# Design review: a minibinder against an Actinomycetes RidA family protein

The target is a RidA family protein from Actinomycetes.

Target sequence: MSTGAREDHAAPHATRAPHATRVRVTAEPDWYESAGISLGIRVGGLVFTSGQAPVDERGATVGAGDFEAQARRALANLATVLGRAGSGLDRLVKLTVFVTDMAHQDVFARLRAEYYVAPFPAESFVQVAALADPAWLIEIEAIGAVE

Starting binder sequence: SLADELQAKIDALPPKEREEFLKEAMKKLREIMAAGGLNLENSPEVVALRKAVRRVVDQMREEREQ

Co-folded model of the target and the binder:
Amino acid sequence: MSTGAREDHAAPHATRAPHATRVRVTAEPDWYESAGISLGIRVGGLVFTSGQAPVDERGATVGAGDFEAQARRALANLATVLGRAGSGLDRLVKLTVFVTDMAHQDVFARLRAEYYVAPFPAESFVQVAALADPAWLIEIEAIGAVE
Amino acid sequence: SLADELQAKIDALPPKEREEFLKEAMKKLREIMAAGGLNLENSPEVVALRKAVRRVVDQMREEREQ
């Protein structure tokens, strides 16, 4: 005879499914607040970040004309968003790196070893015609594992 | 300097302990970034940790290329 007659115990589907609840990643200050873009969205065991541009906490471009400075800033912003979500650069699943000039590929390859380690993320490194601000040489978006 | 201390530790690090070293360094970096200090990227501790990570990753690559 089953003892599961109580309605509150019969709600096995009432437990939160990972994909049902979306939680906004926050920071103070939030450098994308005025643009109406979340820094990231946590859903289930994953965090999806917005593309992280090389901007300071007020949204102003850092390192204009300097690819390495911009790449370091974008990676630092990404690390902050991931950290605030309970993730980190050692928990990356997918990384997409957008650049405006493929000539920067070797600089970015050198930086990888400073920022993330094996197992390395599934990564795309692509040249695009433009980014949202013409001063941006790089933008990076990611999916990270939470916990 | 902190960087010199970490370099000396890495130079003495047995190969079998390198992966654990990297895990601990990345955990520390994660904790710093989660604590929410924007602009902590230039702090001496973060800079030293990223250089240490780079060095150990390079050591592992060099040994695989022998």
């Amino acid at each position: 005879m089953s003892t599961g007659a109580r309605e509150d115990h019969a709600a096995p589907h009432a437990t939160r499914a990972p994909h049902a609840t979306r939680v906004r990643v926050t920071a103070e200050p939030d450098w994308y607040e005025s643009a109406g873009i979340s820094l990231g969205i946590r859903v289930g065991g994953l965090v999806f970040t917005s593309g992280q541009a090389p901007v300071d906490e007020r949204g102003a471009t850092v390192g204009a004309g300097d690819f390495e400075a911009q790449a370091r800033r974008a990676l630092a912003n990404l690390a902050t968003v991931l950290g605030r979500a309970g993730s980190g650069l050692d928990r990356l699943v997918k990384l997409t790196v957008f650049v405006t000039d493929m000539a920067h590929q070797d600089v970015f390859a050198r930086l990888r070893a400073e920022y993330y380690v094996a197992p390395f993320p599934a990564e795309s490194f692509v040249q695009v015609a433009a980014l949202a601000d013409p001063a941006w040489l790089i933008e990076i978006e990611a999916i990270g594992a939470v916990e | 300097s902190l960087a010199d201390e970490l370099q000396a530790k890495i130079d003495a690090l047995p190969p079998k302990e390198r992966e654990e070293f990297l895990k601990e360094a990345m955990k520390k970096l994660r904790e710093i970034m989660a604590a929410g200090g924007l602009n902590l990227e230039n702090s001496p501790e973060v800079v030293a940790l990223r250089k240490a990570v780079r060095r150990v990753v390079d050591q592992m690559r060099e040994e695989r290329e022998q």

Every structure and effect described here comes from comparing computed predictions, and none is measured.

## The contacts around target Ala113 and Leu89

The starting binder serves as the first template. Val57Tyr enlarges a helix 4 residue that rests against target Ala113. The edit is expected to leave binding about as it is, and is not kept. The tyrosine retains Ala113 and reaches target Phe120, while binder Leu38 gains contacts and binder Met26 loses target Val117. These changes may roughly cancel.

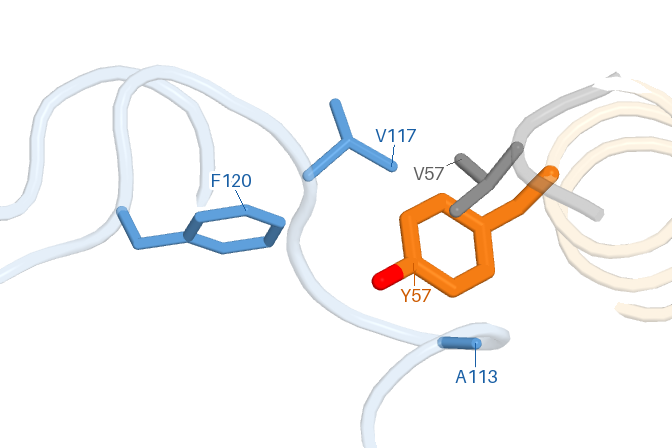
Val57Tyr beside target Ala113, Val117 and Phe120, with the old side chain gray, the new one orange and target residues blue. Dashes in these pictures mark polar contacts in a single prediction; the text counts only contacts that most of the models share.

Met26Asn alters a helix 2 residue that lies against target Leu89, Asp90 and Val117. If this edit were made, binding would probably be severely compromised. The candidate has no reliable placement on the target. Plausibly, a short polar amide cannot cover the leucine and valine as methionine does.

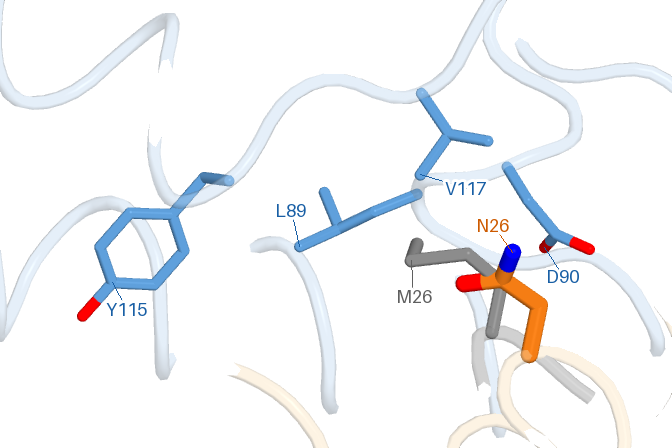
Met26Asn with target Leu89, Asp90, Tyr115 and Val117.

## Binder helix 3 and the helix 4 face

Leu38Pro changes the helix 3 residue that touches target Pro29, Trp31 and Thr80. The change increases the binder's predicted affinity, and this candidate becomes the template. Proline only grazes target Glu57 and Arg73, but binder Met33 gains target Ala76 and a backbone hydrogen bond to Thr80, and binder Glu41 meets target Arg72. The benefit may be indirect, with a more constrained backbone seating the neighbors better.

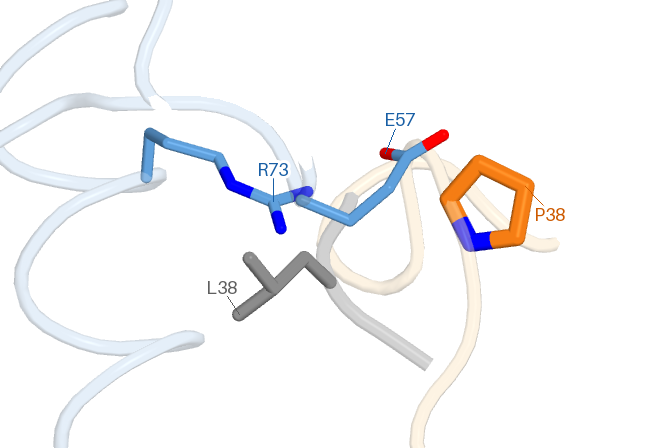
Leu38Pro near target Glu57 and Arg73, with the old binder laid onto the new pose.

Arg54Lys+Glu62Ala edits helix 4, where Arg54 now only brushes target Glu114 and Glu62 has no lasting target contact. What the pair produces is tighter predicted binding, so both edits join the template. The lysine settles against target Ala113 and Glu114, while the alanine stays clear. A slimmer positive side chain may fit better beside the glutamate, though neither edit is tested alone.

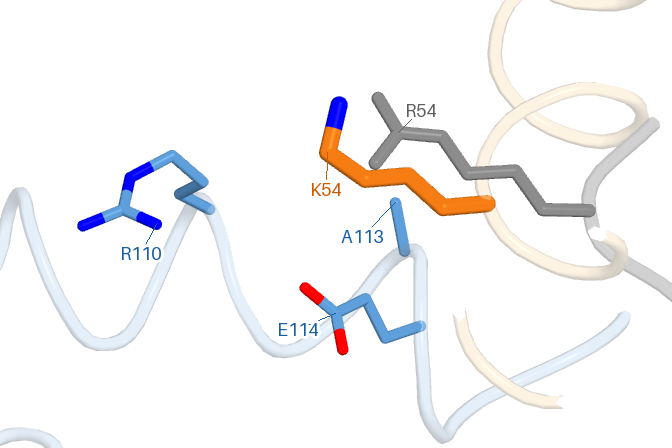
Arg54Lys with target Arg110, Ala113 and Glu114.

Val57Trp replaces a valine that lightly touches target Ala113 and Tyr116 in this template. It is expected to weaken binding greatly. Tryptophan reaches target Ala118 and Phe120, but binder Met26 loses target Leu89. Accommodating the large ring may pull helix 2 from its seat.

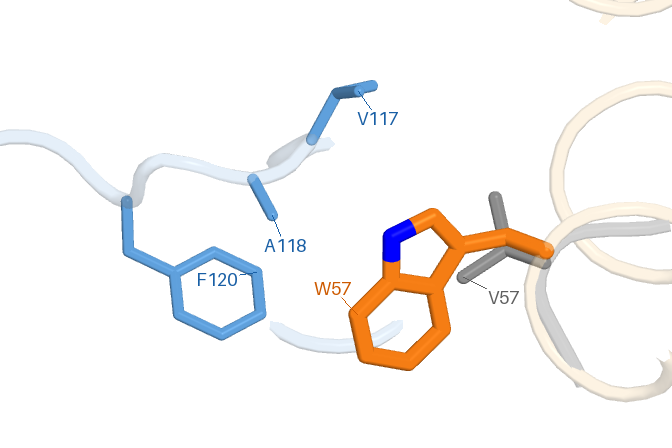
Val57Trp near target Val117, Ala118 and Phe120, with the old binder superimposed on the new pose.

Lys54Tyr puts a ring where lysine meets target Ala113 and Glu114. With this edit, binding would probably suffer badly. Tyrosine keeps both neighbors, yet binder Met26 loses target Leu89 and Val117. Added bulk and the missing positive charge beside Glu114 are both plausible causes.

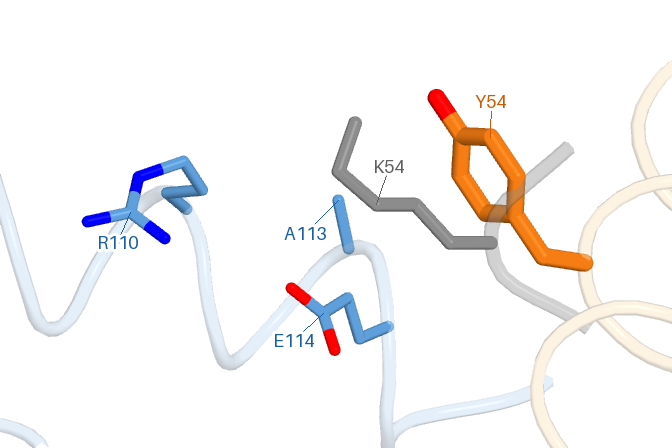
Lys54Tyr alongside target Arg110, Ala113 and Glu114.

## The surface around target Arg73 and Tyr115

Leu22Ala+Glu41Asp shortens two binder residues: Leu22 touches target Val117, while Glu41 lies against target Arg72 and forms a salt bridge with Arg73. Together the changes sharply decrease computed affinity. No dependable pose emerges. Lost hydrophobic cover or the acid's shorter reach could be responsible, and this candidate cannot separate them.

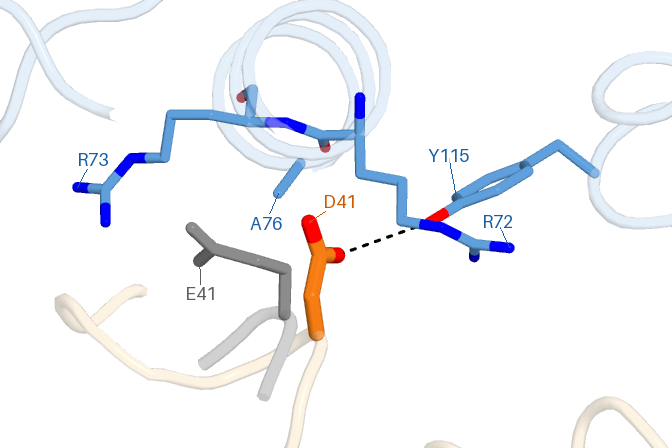
Glu41Asp with target Arg72, Arg73, Ala76 and Tyr115.

Arg50Asn changes a helix 4 residue lying along target Glu114 and Tyr115. What it produces is far weaker predicted binding. The binder's position becomes uncertain, so new contacts cannot be assigned. Asparagine may lack both the length to reach the tyrosine and the charge to complement the glutamate.

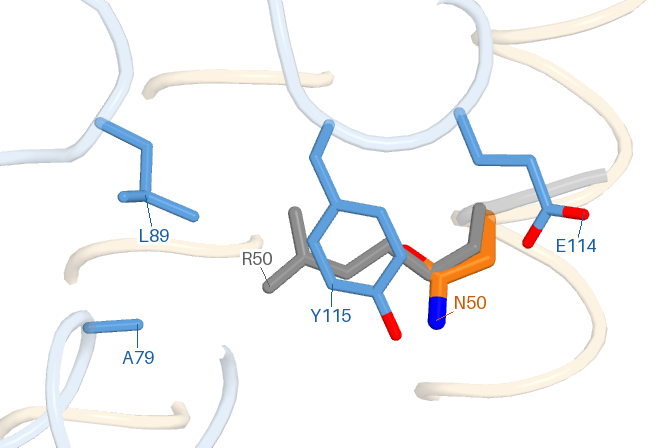
Arg50Asn laid onto the template's pose, near target Ala79, Leu89, Glu114 and Tyr115.

Glu41Tyr swaps the acid beside target Arg72 and Arg73 for an aromatic ring. The edit is expected to weaken binding substantially, and it yields no trustworthy pose. Tyrosine cannot form the salt bridge to Arg73 and may also crowd the site.

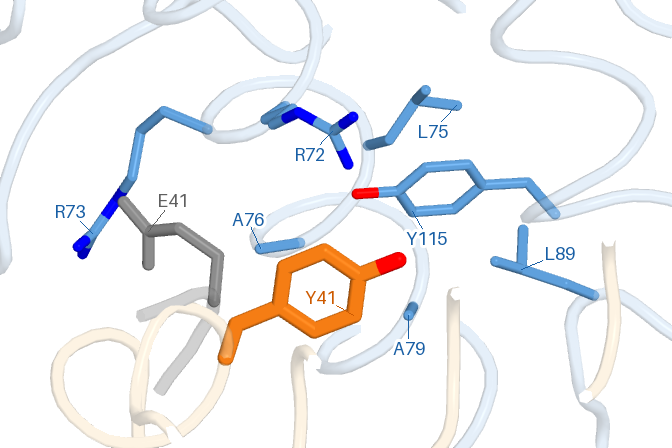
Glu41Tyr laid onto the template's pose, among target residues including Arg72, Arg73, Ala76 and Tyr115.

## The target's Asp90 loop and the Phe120 edge

Arg30Asn alters a helix 2 residue that touches target Gly88 and forms a salt bridge with Asp90, but also sits near the positive target Arg91. If it were made, binding would probably improve, and the edit is carried into the template. Asparagine hydrogen-bonds to Asp90, and binder Pro38 closes onto target Trp31, Arg73 and Ala76, although binder Glu41 loses its salt bridge. Relief of charge repulsion and closer seating may outweigh the lost ion pairs.

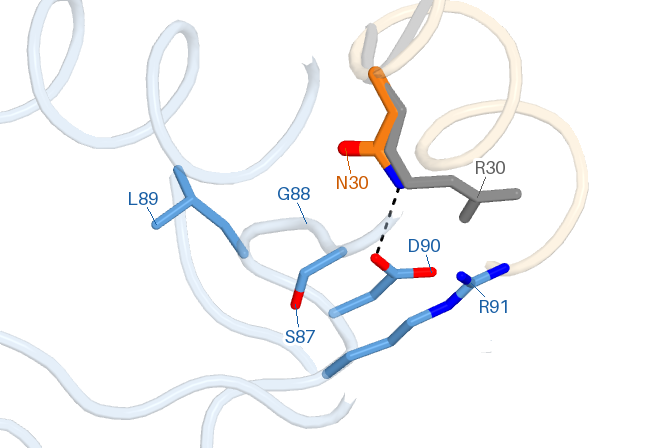
Arg30Asn beside the target loop from Ser87 to Arg91.

Asn30Phe replaces that hydrogen-bonding partner of target Asp90. The change greatly decreases modelled affinity, and the binder cannot be placed with confidence. A bulky nonpolar ring offers the aspartate no hydrogen bond and probably fits this loop poorly.

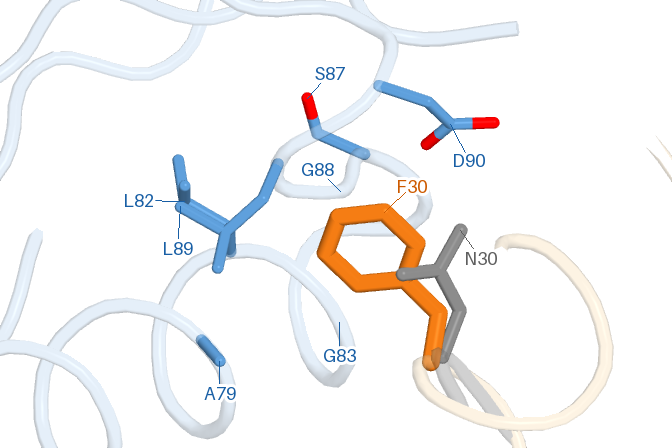
Asn30Phe laid onto the template's pose, near target residues including Gly83, Gly88, Leu89 and Asp90.

Arg61Ala trims a helix 4 residue that just skims target Ala113 and Phe120. The predicted result is much weaker binding. Alanine makes no steady contact. Despite gains elsewhere, binder Met26 loses target Leu89, and binder Pro38 loses target Trp31 and Arg73. The arginine's own slight contacts do not explain so large an effect.

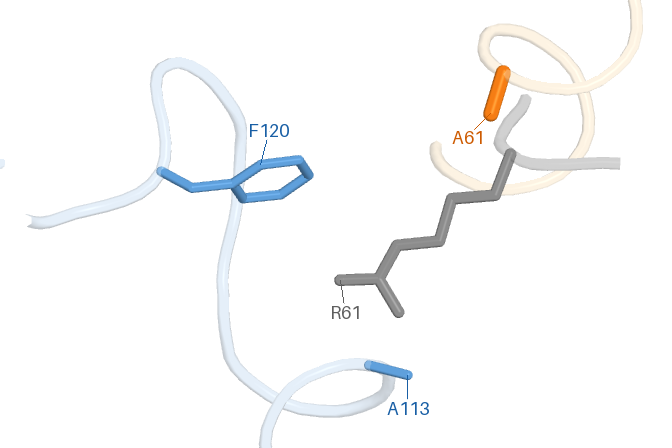
Arg61Ala with target Ala113 and Phe120.

## Binder helix 2 and its neighbors

Asn30Arg+Met33Glu changes the binder's contact with target Asp90 and the methionine covering target Ala76 and Ala79. The pair is expected to weaken binding markedly. Arginine regains the Asp90 salt bridge along with its closeness to target Arg91. Glutamate keeps Ala79 and gains a backbone hydrogen bond to target Thr80, but leaves Ala76. Renewed repulsion and a charge on a nonpolar patch could both contribute.

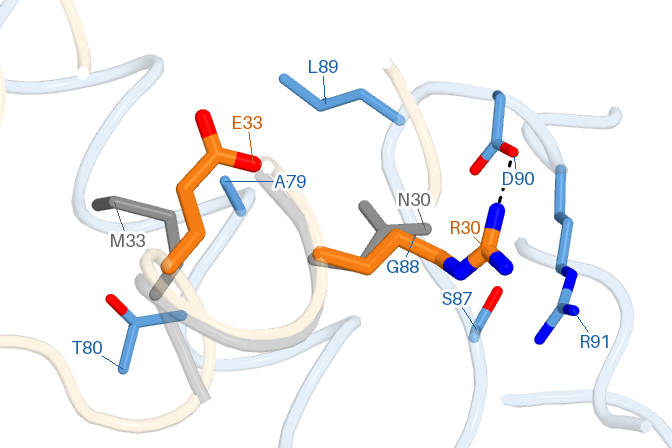
Asn30Arg+Met33Glu with target Ala79, Thr80 and the loop from Ser87 to Arg91.

Met33Trp+Ala34Tyr enlarges that same methionine and the adjacent alanine, which sits against target Gly83 and Arg84 with a backbone hydrogen bond to the latter. With both edits, binding would probably be heavily compromised. The pose shifts: tryptophan meets target Ala118, Pro119 and Phe120, tyrosine also meets Phe120, and binder Asn39 loses its hydrogen bond to target Glu57. The original site seemingly lacks room for the pair of rings.

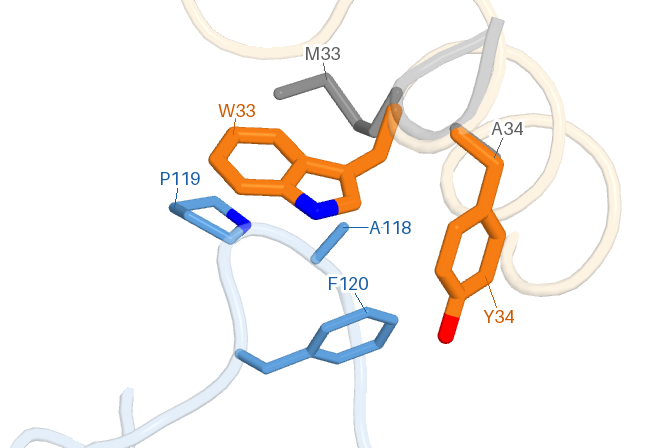
Met33Trp+Ala34Tyr near target Ala118, Pro119 and Phe120, with the old binder laid onto the new pose.

Leu22Lys+Arg61Lys edits the leucine on target Val117 and the arginine grazing target Ala113 and Phe120. These changes steeply decrease predicted affinity. Binder Lys22 still touches Val117, but Lys61 has no stable partner, and binder Lys54 and Val57 both leave target Ala113. Helix 4 appears to loosen, though neither edit can be singled out.

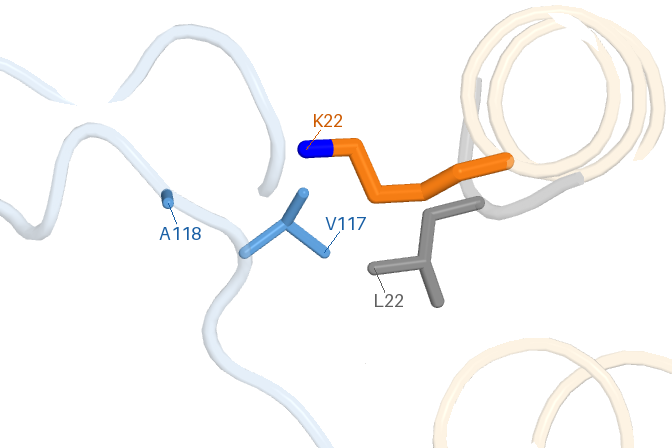
Leu22Lys beside target Val117 and Ala118.

## The target helix from Ala113 to Tyr115

Lys54Phe replaces a lysine that contacts target Ala113 and Glu114 and now shares a backbone hydrogen bond with Ala113. What it produces is far weaker computed binding. Phenylalanine touches both residues but lacks that bond, and binder Met26 and Pro38 lose contacts. As with tyrosine, a neutral ring seems a poor substitute for a flexible positive chain.

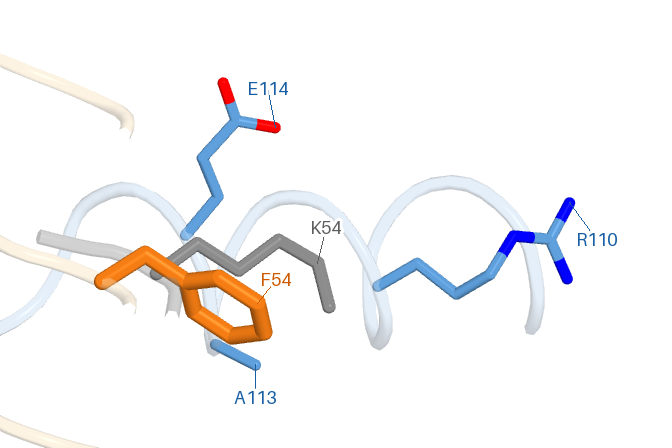
Lys54Phe with target Arg110, Ala113 and Glu114.

Arg50Met puts a long, uncharged side chain where arginine rests on target Tyr115. It is expected to weaken binding greatly. Methionine touches target Glu114 and Tyr115, but the binder shifts, and its Leu22, Met26 and Met33 lose target Val117, Leu89 and Ala76, respectively. Taken with Arg50Asn, this suggests that length alone is insufficient and arginine's charged tip matters.

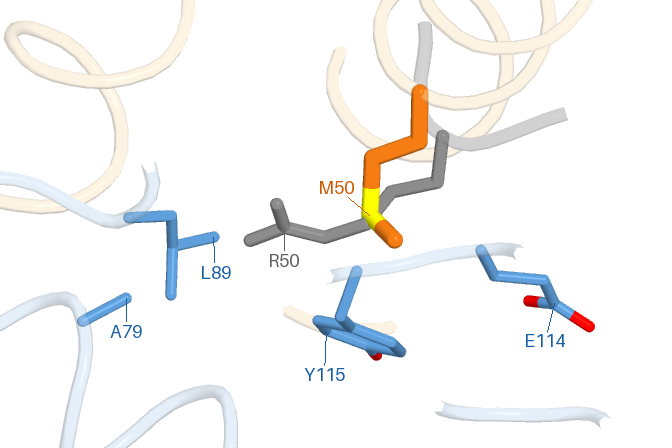
Arg50Met with target Ala79, Leu89, Glu114 and Tyr115.

Glu41Asp, this time alone, shortens an acid that now touches target Ala76 and hydrogen-bonds to Tyr115. If it were made, binding would probably be much poorer. Aspartate keeps Ala76 and forms a salt bridge with target Arg73, but Tyr115 is released, and binder Pro38 loses target Arg73, Ala76 and Asn77. Glutamate's reach appears more valuable here than the ion pair.

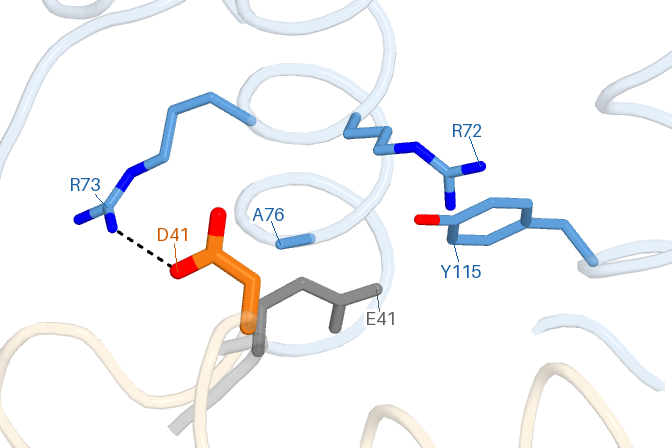
Glu41Asp among target Arg72, Arg73, Ala76 and Tyr115.

## The whole interface

The best candidate carries Arg30Asn+Leu38Pro+Arg54Lys+Glu62Ala. It is predicted to bind far better than the starting binder, with a confidently modelled interface.

Final binder sequence: SLADELQAKIDALPPKEREEFLKEAMKKLNEIMAAGGPNLENSPEVVALRKAVKRVVDQMRAEREQ

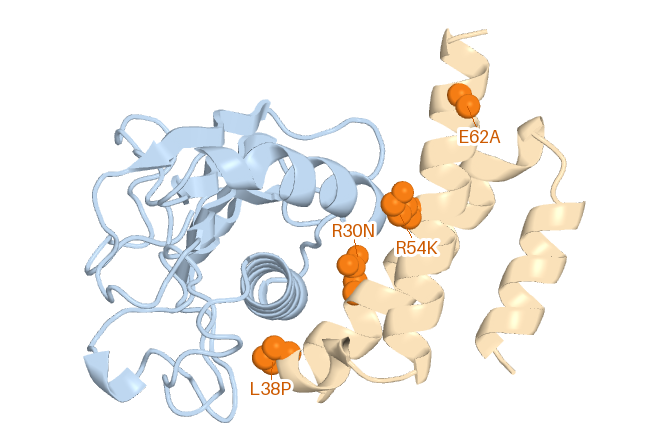
The final complex, with the target pale blue, the binder pale orange and side chains that differ from the start as orange spheres.

On binder helix 2, the predictions favor nonpolar side chains: Leu22 and Met26 over the target's Leu89 and Val117 patch, Met33 on target Ala76 and Ala79, and a small Ala34 against target Gly83 and Arg84. Of these, only Met26 is tested alone. Position 30 does best with a small, neutral hydrogen-bond donor for target Asp90.

On helix 3, they favor proline at 38, nestled between target Trp31 and the helix bearing Ala76, and a full-length glutamate at 41 that reaches target Tyr115. Binder Asn39, never edited, hydrogen-bonds to target Glu57 and Arg73. On helix 4, they favor the positive Arg50, Lys54 and Arg61, while valine suffices at 57.

The predictions disfavor aromatic rings at binder positions 30, 41 and 54, paired rings at 33 and 34, and tryptophan at 57. They also argue against accepting a new local contact at the expense of distant ones, since many of the poorer candidates lose the contact between binder Met26 and target Leu89.